Side-chain recognition between an antibody Fv and a Shewanella monooxygenase

The target, an antibiotic biosynthesis monooxygenase from an unclassified Shewanella, possibly one domain of it: MNKVTLTGYILVPEAELKAVIEALKVHSQLTKQEPGCLSFSVTQDASNPFKFYVSETFKNQQAFDHHQQRTSHSNWALVSKNVSRHYQFNSLIKD

The starting antibody Fv: VH: QVQLVQSGAEVKKPGSSVKVSCKASGGSILYFPISWVRQAPGQGLEWMGGIFLLEPHTNYAQKFQGRVTITADESTSTAYMELSSLRSEDTAVYYCARQALFDPNNTFWGQGTLVTVSS VL: DIQMTQSPSSLSASVGDRVTITCRASQSIFHDLNWYQQKPGKAPKLLIYAASKLQSGVPSRFSGSGSGTDFTLTISSLQPEDFATYYCQQDDLIKWTFGQGTKVEIK

Predicted starting complex, target first:
């Protein structure tokens, strides 16, 4: 089973920054509780407060699909609807 | 580059208060949390609390609750830490640190402010 | 509040030695643990974040491992500039908690 890695960044509209930060806290906690989540990091850029780097690793495609399904029905999906996403997906055969 | 410059060393009497300033240059304090950490002579690092201007509440370590007040002035890009009812054990170097939210790898530290409490 | 316990409190080592410092959290903190280096009279310097990720500009002889409650900082070949005090830190969005520190001294 190949690990699934998502990396990249999001851009948050200034007017929505506070709401997105609050929703990110909950989204992070829920993602870290998923058994197939091996690592999860969302970090604000040091210079651009509206840019957040994303790095996530899941045990396999099934774990990642479960994460996407849970996320699509969550408050995070609602709050982050205007966030632009700039992602790359990588499937890792070895750790 | 972000730089944090703290106010100078202070000598205080027991029972008084001290207010240490931390001015950020090269970056905003509105969108990034500011934390305060102290270190008594020969001792470890101790988090006191922090402020994030986008959230209405400051966070204080339980040990300092009731004695510490952390504020910030966006217009001057300056954070403040005030510690009241000073005791000799409050003698320490006080640091401010600015962190990108969720990202310790982009933490910037001030140079430290020595506060000496002596009778 | 979470307690962070480092071991050992101090150690003596020679240049070239492999040094291992451990940190235990009182409850699971996932991989949300950082390692700092501090030299006398200086502010702490971040070495490792997210348990195992090396901060930019930090030499590759430093590495971190662990998740959950048990974490390790390793210096593979100690250099003269590595004599310092090392702190683990739990990085909760709300609060920071530091371990008590491990002083690494020259033998």
């Amino acid at each position: 089973m190949n690990k699934v890695t998502l990396t990249g960044y999001i851009l948050v509209p200034e007017a929505e920054l506070k709401a997105v930060i609050e929703a990110l806290k909950v989204h992070s906690q829920l993602t870290k509780q998923e058994p197939g989540c091996l690592s999860f990091s969302v970090t604000q850029d040091a210079s651009n407060p509206f840019k957040f780097y994303v790095s996530e690793t899941f045990k396999n495609q099934q774990a990642f699909d479960h994460h996407q399904q849970r996320t699509s029905h969550s408050n995070w999906a609602l709050v982050s609807k205007n966030v632009s996403r700039h992602y790359q997906f990588n499937s890792l055969i070895k750790d | 580059q972000v730089q944090l410059v703290q106010s100078g060393a202070e000598v205080k009497k027991p029972g008084s208060s001290v207010k240490v300033s931390c001015k950020a240059s090269g970056g905003s304090i509105l969108y990034f949390p500011i934390s305060w950490v102290r270190q008594a002579p020969g001792q470890g690092l101790e988090w006191m609390g922090g402020i994030f201007l986008l959230e209405p509440h400051t966070n204080y370590a339980q040990k300092f609750q009731g004695r510490v007040t952390i504020t910030a002035d966006e217009s001057t890009s300056t954070a403040y830490m005030e510690l009241s009812s000073l005791r000799s054990e409050d003698t320490a170097v006080y640091y401010c640190a600015r962190q990108a939210l969720f990202d310790p790898n982009n933490t910037f530290w001030g140079q430290g402010t020595l506060v000496t409490v002596s009778s | 509040d979470i307690q962070m316990t480092q071991s050992p409190s101090s150690l003596s080592a020679s240049v070239g030695d492999r040094v291992t410092i451990t940190c235990r959290a009182s409850q699971s903190i996932f991989h949300d643990l950082n390692w700092y280096q501090q030299k006398p009279g200086k502010a702490p310097k971040l070495l490792i974040y997210a348990a195992s990720k090396l901060q930019s500009g930090v030499p590759s002889r430093f590495s971190g491992s662990g998740s959950g409650t048990d974490f390790t900082l390793t210096i593979s070949s100690l250099q003269p500039e590595d004599f310092a005090t090392y702190y683990c830190q739990q990085d909760d969005l709300i609060k920071w908690t530091f371990g008590q520190g491990t002083k690494v001294e020259i033998k």

The site spans a helical face that includes Leu17, Ile21, Leu24 and Lys25, a strand running from Leu38 to Gln44, and the following loop, Asp45 to Phe50. At the outset, heavy CDR-H1 lies against the loop, CDR-H2 against the helix, and CDR-H3 between helix and strand. Light CDR-L1 meets Lys32 and the beginning of the strand.

Antibody residues are always marked heavy or light and are numbered sequentially along each chain; all others belong to the target. Every structure and outcome here is computed rather than measured, with effects on binding inferred from the scores of modelled interfaces.

1. Heavy Asp103 to Phe, in CDR-H3, is superior to the starting design by the score. The aspartate rests against Thr43, whereas the phenylalanine packs on Ser41, and light His31 gains a hydrogen bond to Ser39. A ring may cover this uncharged stretch of strand more comfortably than a carboxylate, which is costly to withdraw from water. The variant becomes the current lead.

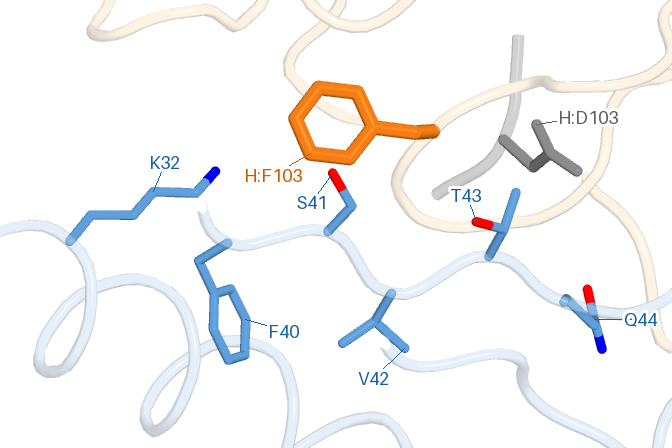
Heavy Asp103 to Phe beside target Ser41, Val42 and Thr43, with the old side chain in gray, the new one in orange and target residues in blue. The close-ups each come from a single predicted structure, whose polar contacts are dashed; the discussion ignores those that don't recur across predictions.

2. Heavy Asn105 to Thr, also in CDR-H3, is superior by the score and is kept. Asparagine only grazes Thr43, while threonine packs against it, plausibly because its branch puts a methyl group close to the backbone. Heavy Leu101 also comes into contact with target Phe52, and light His31 with Phe40.

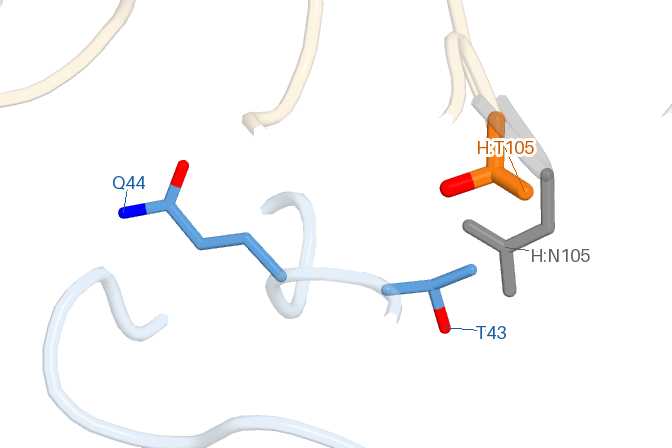
Heavy Asn105 to Thr, with target Thr43 and Gln44.

3. Heavy Phe32 to Tyr in CDR-H1 and heavy Ala100 to Gly in CDR-H3 together give a design superior by the score, and both pass into the current lead. Tyrosine preserves the ring's packing on Gln44, Ala46 and Pro49 and adds hydrogen bonds to the backbone of Asp45 and Ala46. Glycine gives up most of alanine's contact with Gln44, while heavy Phe103 gains a backbone-to-backbone hydrogen bond with Val42. The added hydroxyl may anchor the loop, and the glycine may let CDR-H3 settle against the strand, but their contributions cannot be separated.

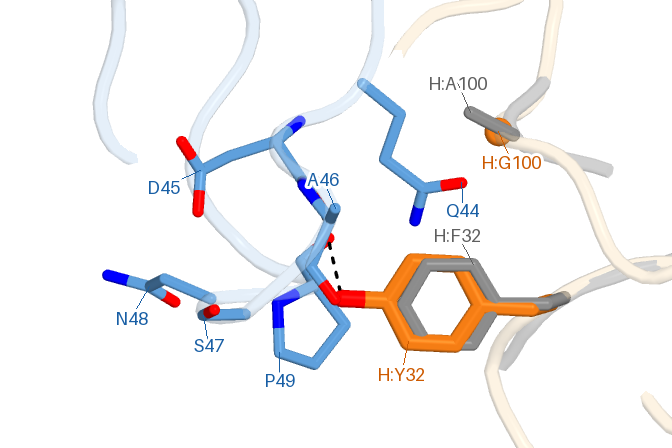
Heavy Phe32 to Tyr and heavy Ala100 to Gly, with the target segment from Gln44 to Pro49.

4. Light Ser52 to Asn, in CDR-L2, leaves the score essentially level. Neither small polar side chain makes a lasting contact with the target, so there is little to gain or lose. The serine stays.

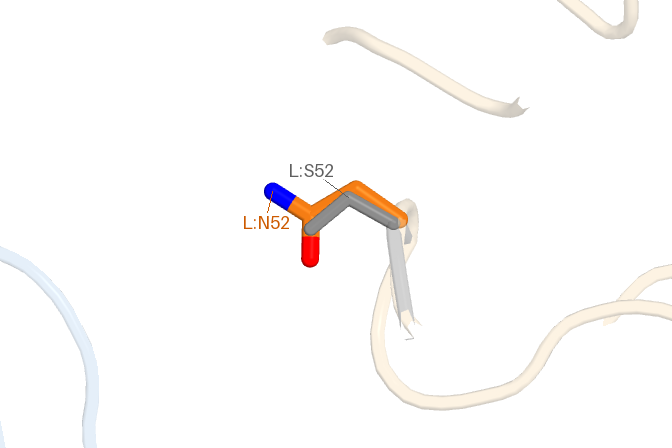
Light Ser52 to Asn, with no target residue near enough to be drawn.

5. Heavy Tyr31 to Ile, in CDR-H1, is far inferior by the score. In the current lead the tyrosine packs on Leu17, Pro49 and Phe50, hydrogen-bonds to Glu14, and uses its backbone to bond with Gln44. With isoleucine, the complex cannot be modelled with confidence, so no new contacts can be described. The shorter side chain presumably cannot span helix and loop as the ring does, and it has no hydroxyl for Glu14. The swap is dropped.

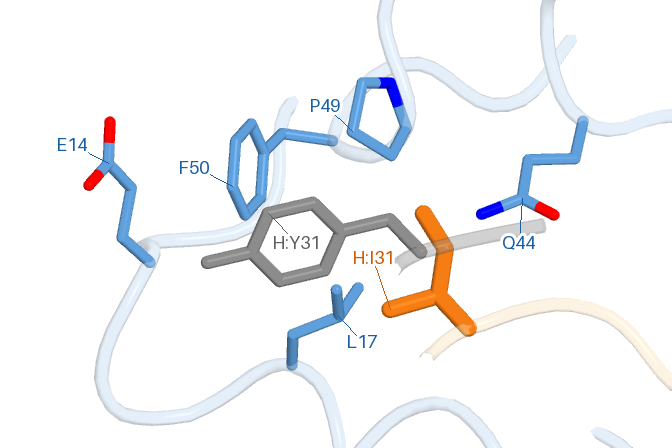
Heavy Tyr31 to Ile, with target Glu14, Leu17, Pro49 and Phe50.

6. Heavy Phe102 to Ile, in CDR-H3, is much inferior by the score and is not retained. The phenylalanine lies between helix and strands, touching Leu24, Lys25, Val42 and target Phe52. Isoleucine keeps the first three but loses the aromatic partner. Heavy Pro104 picks up Ser41, yet heavy Phe52 leaves Ile21, heavy Leu101 leaves target Phe52, and the salt bridge from heavy Glu55 to Lys25 disappears. A smaller, branched group seems to fill this space poorly and unsettle its neighbours.

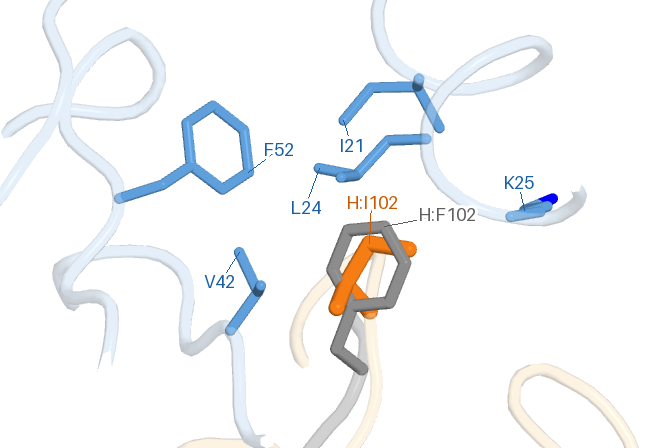
Heavy Phe102 to Ile, with target Leu24, Lys25, Val42 and Phe52.

7. With heavy Leu54 to Phe, in CDR-H2, the design is superior by the score and becomes the current lead. Leucine reaches only Leu17, whereas the ring covers Leu17, Lys18 and Ile21, about a turn of helix. Lysine's hydrocarbon stem can serve as a packing surface, so a broad nonpolar group probably suits all three. Two hydrogen bonds also appear, from the backbone of heavy Glu55 to Lys18 and from heavy Asn106 to the backbone of Gln44.

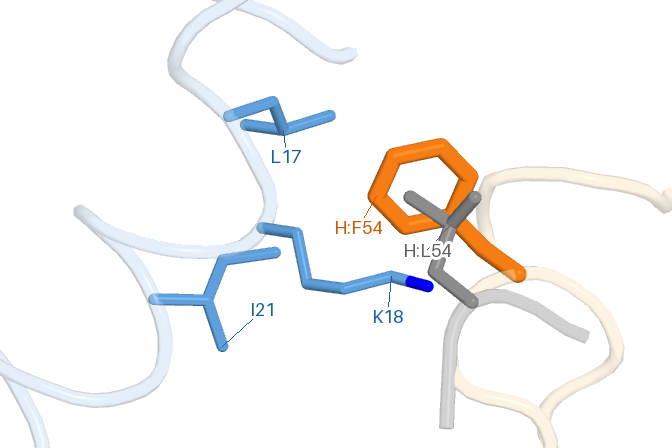
Heavy Leu54 to Phe, with target Leu17, Lys18 and Ile21.

8. Heavy Phe102 to Ile, now made on the updated lead, is far inferior by the score. Of the ring's four partners, isoleucine holds only Leu24 and Val42. Heavy Pro104 gains contacts with Ser41 and Thr43, but heavy Phe103, Thr105 and Asn106 lose their packing on strand and loop. The added ring in CDR-H2 evidently does not compensate, and heavy Phe102 stays.

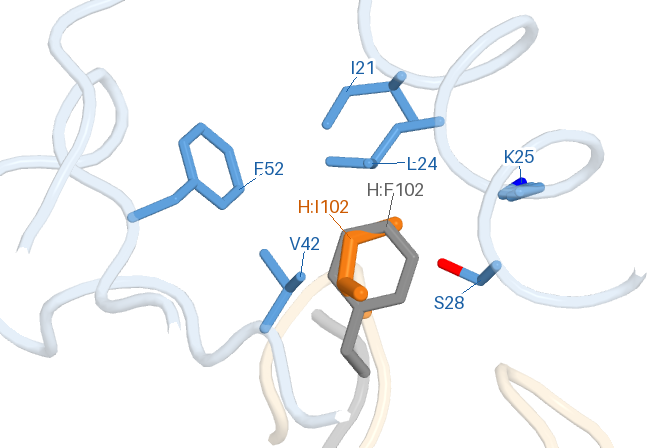
Heavy Phe102 to Ile, with target Ile21, Leu24, Lys25, Val42 and Phe52.

9. Light Ser52 to Asn combined with light Lys53 to Asn, both in CDR-L2, is inferior by the score, and neither is kept. Light position 52 stays clear of the target. The lysine, however, lies along Ser41 and hydrogen-bonds to Ser55, and the shorter asparagine does neither. Heavy Asn106 also loses its bond to the Gln44 backbone. Since the serine swap alone was neutral on an earlier lead, the loss of lysine's reach is the likelier cause.

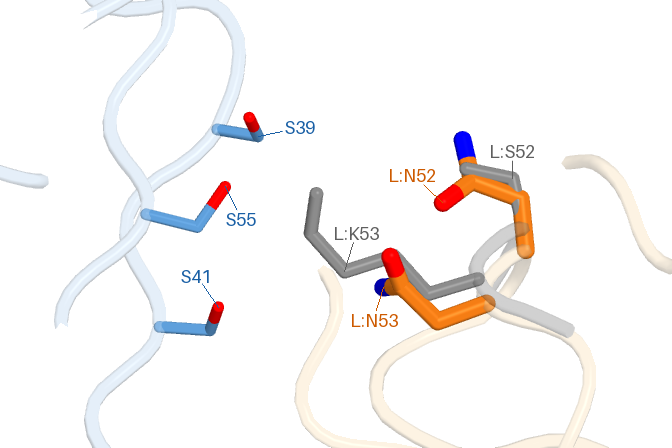
Light Ser52 to Asn and light Lys53 to Asn, with target Ser39, Ser41 and Ser55.

10. Heavy Leu101 to Ile together with heavy Phe102 to Ile is greatly inferior by the score, and the pair is discarded. Heavy Ile101 keeps the leucine's contacts with Ile21 and Gln44 but misses target Phe52. Heavy Ile102 does touch that ring, along with Leu24 and Val42, but loses Lys25. Heavy Phe103 and Thr105 give up their packing on the strand, while heavy Pro104 and light Lys53 make new contacts with Ser41. Replacing heavy Phe102 is very costly by itself, so the effect of the leucine swap remains unknown.

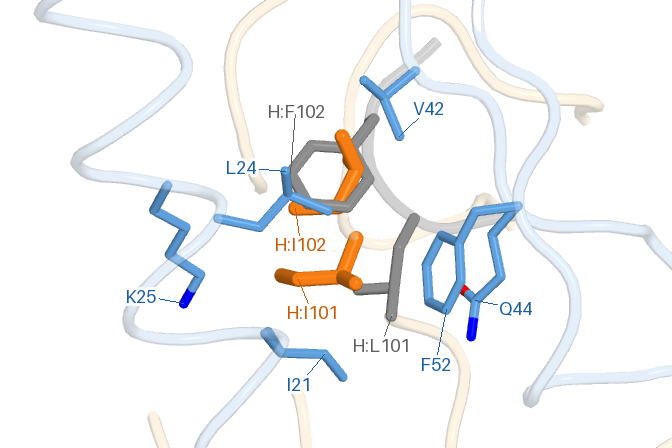
Heavy Leu101 to Ile and heavy Phe102 to Ile, with target Ile21, Leu24, Val42, Gln44 and Phe52.

11. By the score, heavy Tyr32 to Leu is far inferior. The tyrosine's packing on Gln44, Ala46 and Pro49 and its bonds to the loop backbone all vanish, and leucine finds no stable partner. Heavy Tyr31 and Leu101 lose their backbone bonds to Gln44, and heavy Arg98 its bond to Ala46. Phenylalanine packed here without a hydroxyl, which suggests that the flat ring itself seats the loop. Tyrosine is retained.

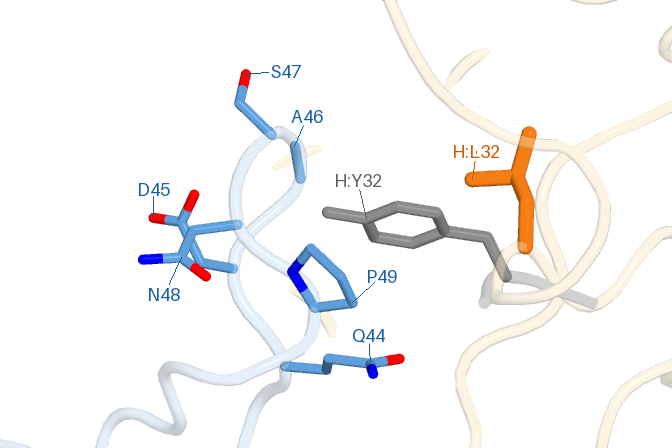
Heavy Tyr32 to Leu, with target Gln44, Asp45, Ala46 and Pro49.

12. Heavy Leu53 to Pro, in CDR-H2, is neither superior nor inferior by the score. Neither residue engages the target consistently. The neighbouring heavy Phe54 loses Ile21, perhaps because proline constrains the backbone, but at no evident cost. The current lead stands.

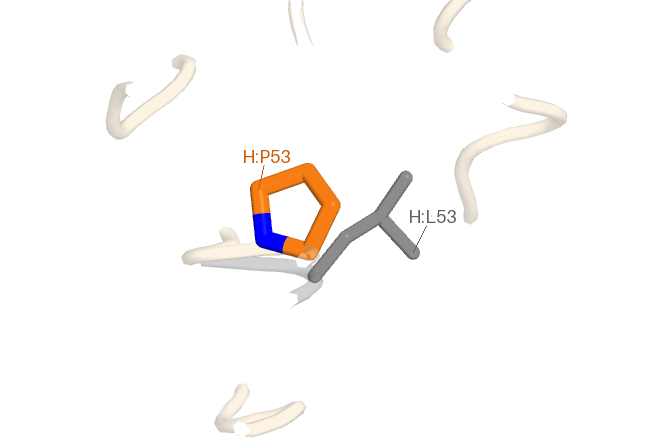
Heavy Leu53 to Pro, with no target residue close enough to appear.

13. Light Leu93 to Met, in CDR-L3, scores about the same as the current lead. Both side chains pack on Lys25, which appears to accept a branched or an unbranched nonpolar neighbour of this size. Leucine remains.

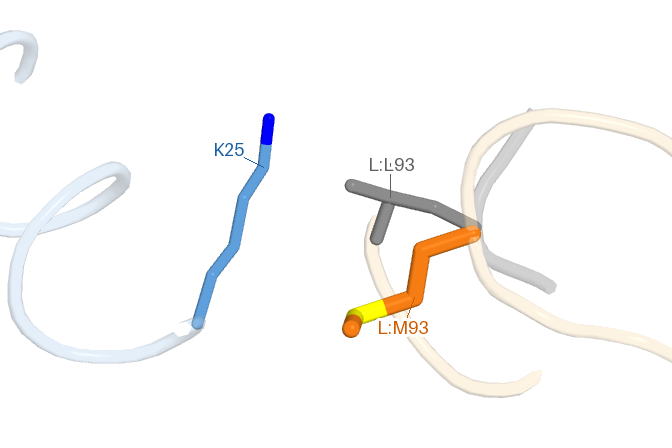
Light Leu93 to Met, with target Lys25.

14. Heavy Phe102 to Ile, paired with light Ser52 to Asn, proves far inferior by the score and is set aside. The asparagine, like the serine, stays off the target. Isoleucine touches Leu24, Lys25 and Val42, but both it and heavy Leu101 miss target Phe52. Heavy Phe54 loses Ile21, and the salt bridge from heavy Glu55 to Lys25 breaks. The single swaps in steps 4, 6 and 8 point to the missing ring as the cause.

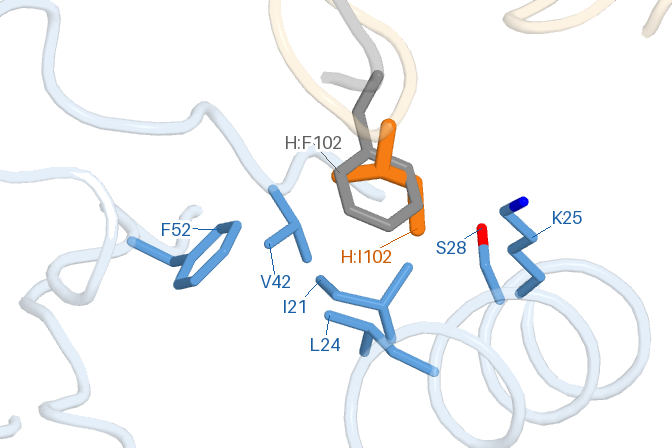
Heavy Phe102 to Ile, with target Leu24, Lys25, Val42 and Phe52.

15. Heavy Phe102 to Val yields a design much inferior by the score, and it is not adopted. Valine touches Leu24 and Val42 but falls short of Lys25 and target Phe52, with no other contacts changing. Like isoleucine, it is hydrophobic yet never meets all four partners, so size and shape probably matter here as well as nonpolar character.

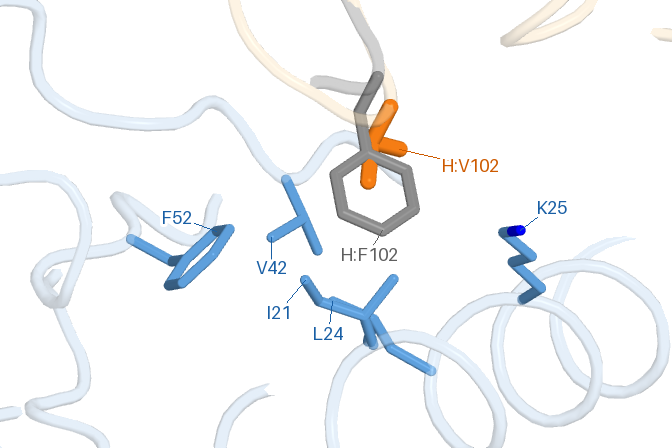
Heavy Phe102 to Val, with target Leu24, Lys25, Val42 and Phe52.

16. Heavy Arg98 to Phe, at the base of CDR-H3, is inferior by the score. Arginine hydrogen-bonds to the backbone of Ala46, while phenylalanine has no donor in its side chain and makes no persistent contact. Heavy Leu101 gains a backbone-to-backbone bond with Gln44 but loses target Phe52, and heavy Asn106 lets go of Gln44 and Ala46. The position seems to call for a long polar group that can reach the loop, and arginine is kept.

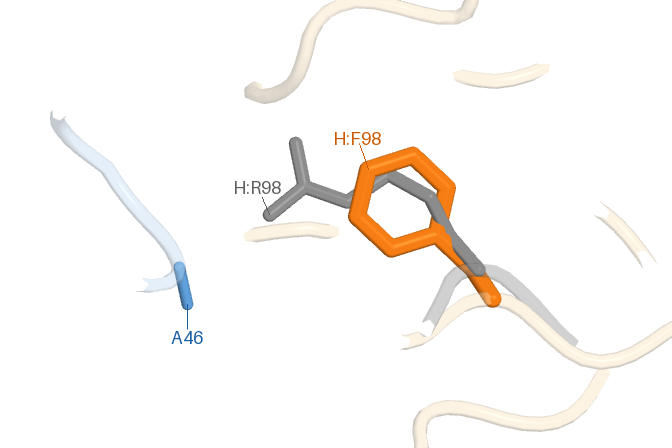
Heavy Arg98 to Phe, with target Ala46.

17. Light Phe30 to Gly in CDR-L1, along with light Lys53 to Asn in CDR-L2, is far inferior by the score, so both are dropped. In the current lead the phenylalanine packs on Lys32, and the light-chain lysine contacts Ser41 and Ser55. The variant has no reliably modelled binding position. The fall exceeds that in step 9, hinting that the ring helps hold the light chain in place, although the glycine swap is not tested alone.

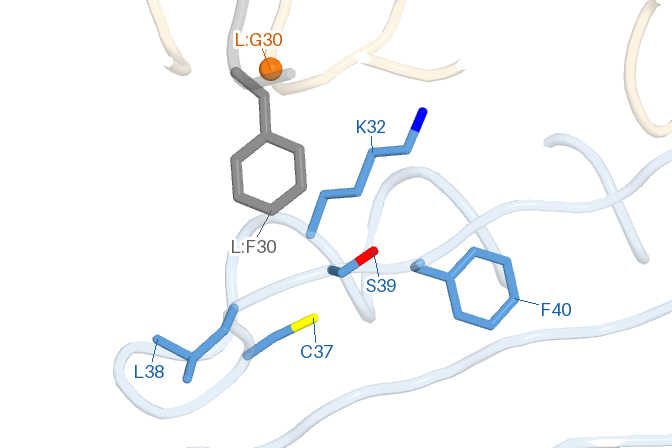
Light Phe30 to Gly, with the variant laid onto the earlier design's pose beside target Lys32, Ser39 and Phe40.

18. Heavy Tyr32 to Trp is on a par with the current lead by the score. Tryptophan keeps the packing on Gln44, Ala46 and Pro49, extends it to Ser47, and retains the bond to the Asp45 backbone while losing the one to Ala46. Added surface may offset the missing bond, consistent with a loop that accepts several aromatic rings. Tyrosine stays.

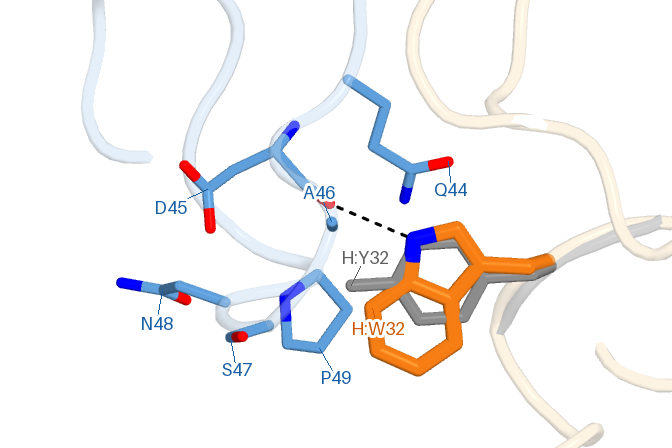
Heavy Tyr32 to Trp, with target Gln44, Asp45, Ala46, Ser47 and Pro49.

The best design overall is the lead from step 7, carrying the heavy-chain swaps Phe32 to Tyr, Leu54 to Phe, Ala100 to Gly, Asp103 to Phe and Asn105 to Thr. It is far superior to the start by the score, and its interface is predicted with confidence.

Its sequence: VH: QVQLVQSGAEVKKPGSSVKVSCKASGGSILYYPISWVRQAPGQGLEWMGGIFLFEPHTNYAQKFQGRVTITADESTSTAYMELSSLRSEDTAVYYCARQGLFFPTNTFWGQGTLVTVSS VL: DIQMTQSPSSLSASVGDRVTITCRASQSIFHDLNWYQQKPGKAPKLLIYAASKLQSGVPSRFSGSGSGTDFTLTISSLQPEDFATYYCQQDDLIKWTFGQGTKVEIK

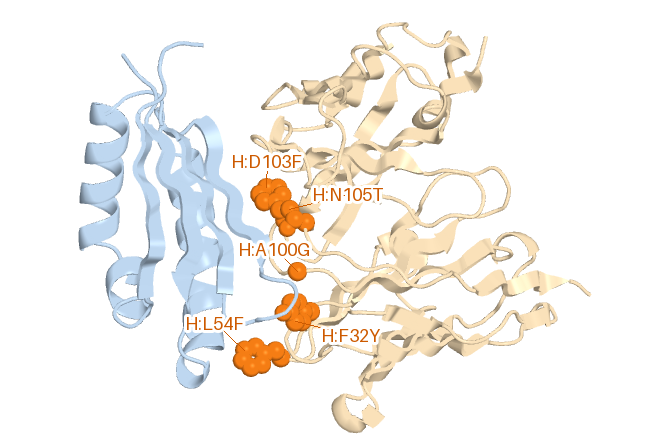
The whole final complex, with the target in pale blue, the antibody in pale orange and the side chains that differ from the start as orange spheres.

The predictions favor aromatic rings at the main points of contact. Heavy position 102 is best served by phenylalanine among Leu24, Lys25, Val42 and target Phe52, and heavy 31 by tyrosine between Glu14, Leu17 and the loop. Heavy 32 takes tyrosine or tryptophan against Gln44 to Pro49. Phenylalanine is also favored at heavy 54 on the helix and heavy 103 on the strand, with a compact threonine at heavy 105 against Thr43. Glycine at heavy 100 is supported only in company with heavy Tyr32.

Around this core, the models favor long hydrogen-bond donors, namely heavy Arg98 for the Ala46 backbone and probably light Lys53 for Ser55, and they suggest keeping light Phe30 against Lys32. Light 52, light 93 and heavy 53 tolerate the swaps tried but offer no gain. The changes to avoid, on these predictions, are putting a branched aliphatic side chain in place of the ring at heavy 31, 32 or 102, and removing the polar reach that ties the antibody to the target's loop and strands.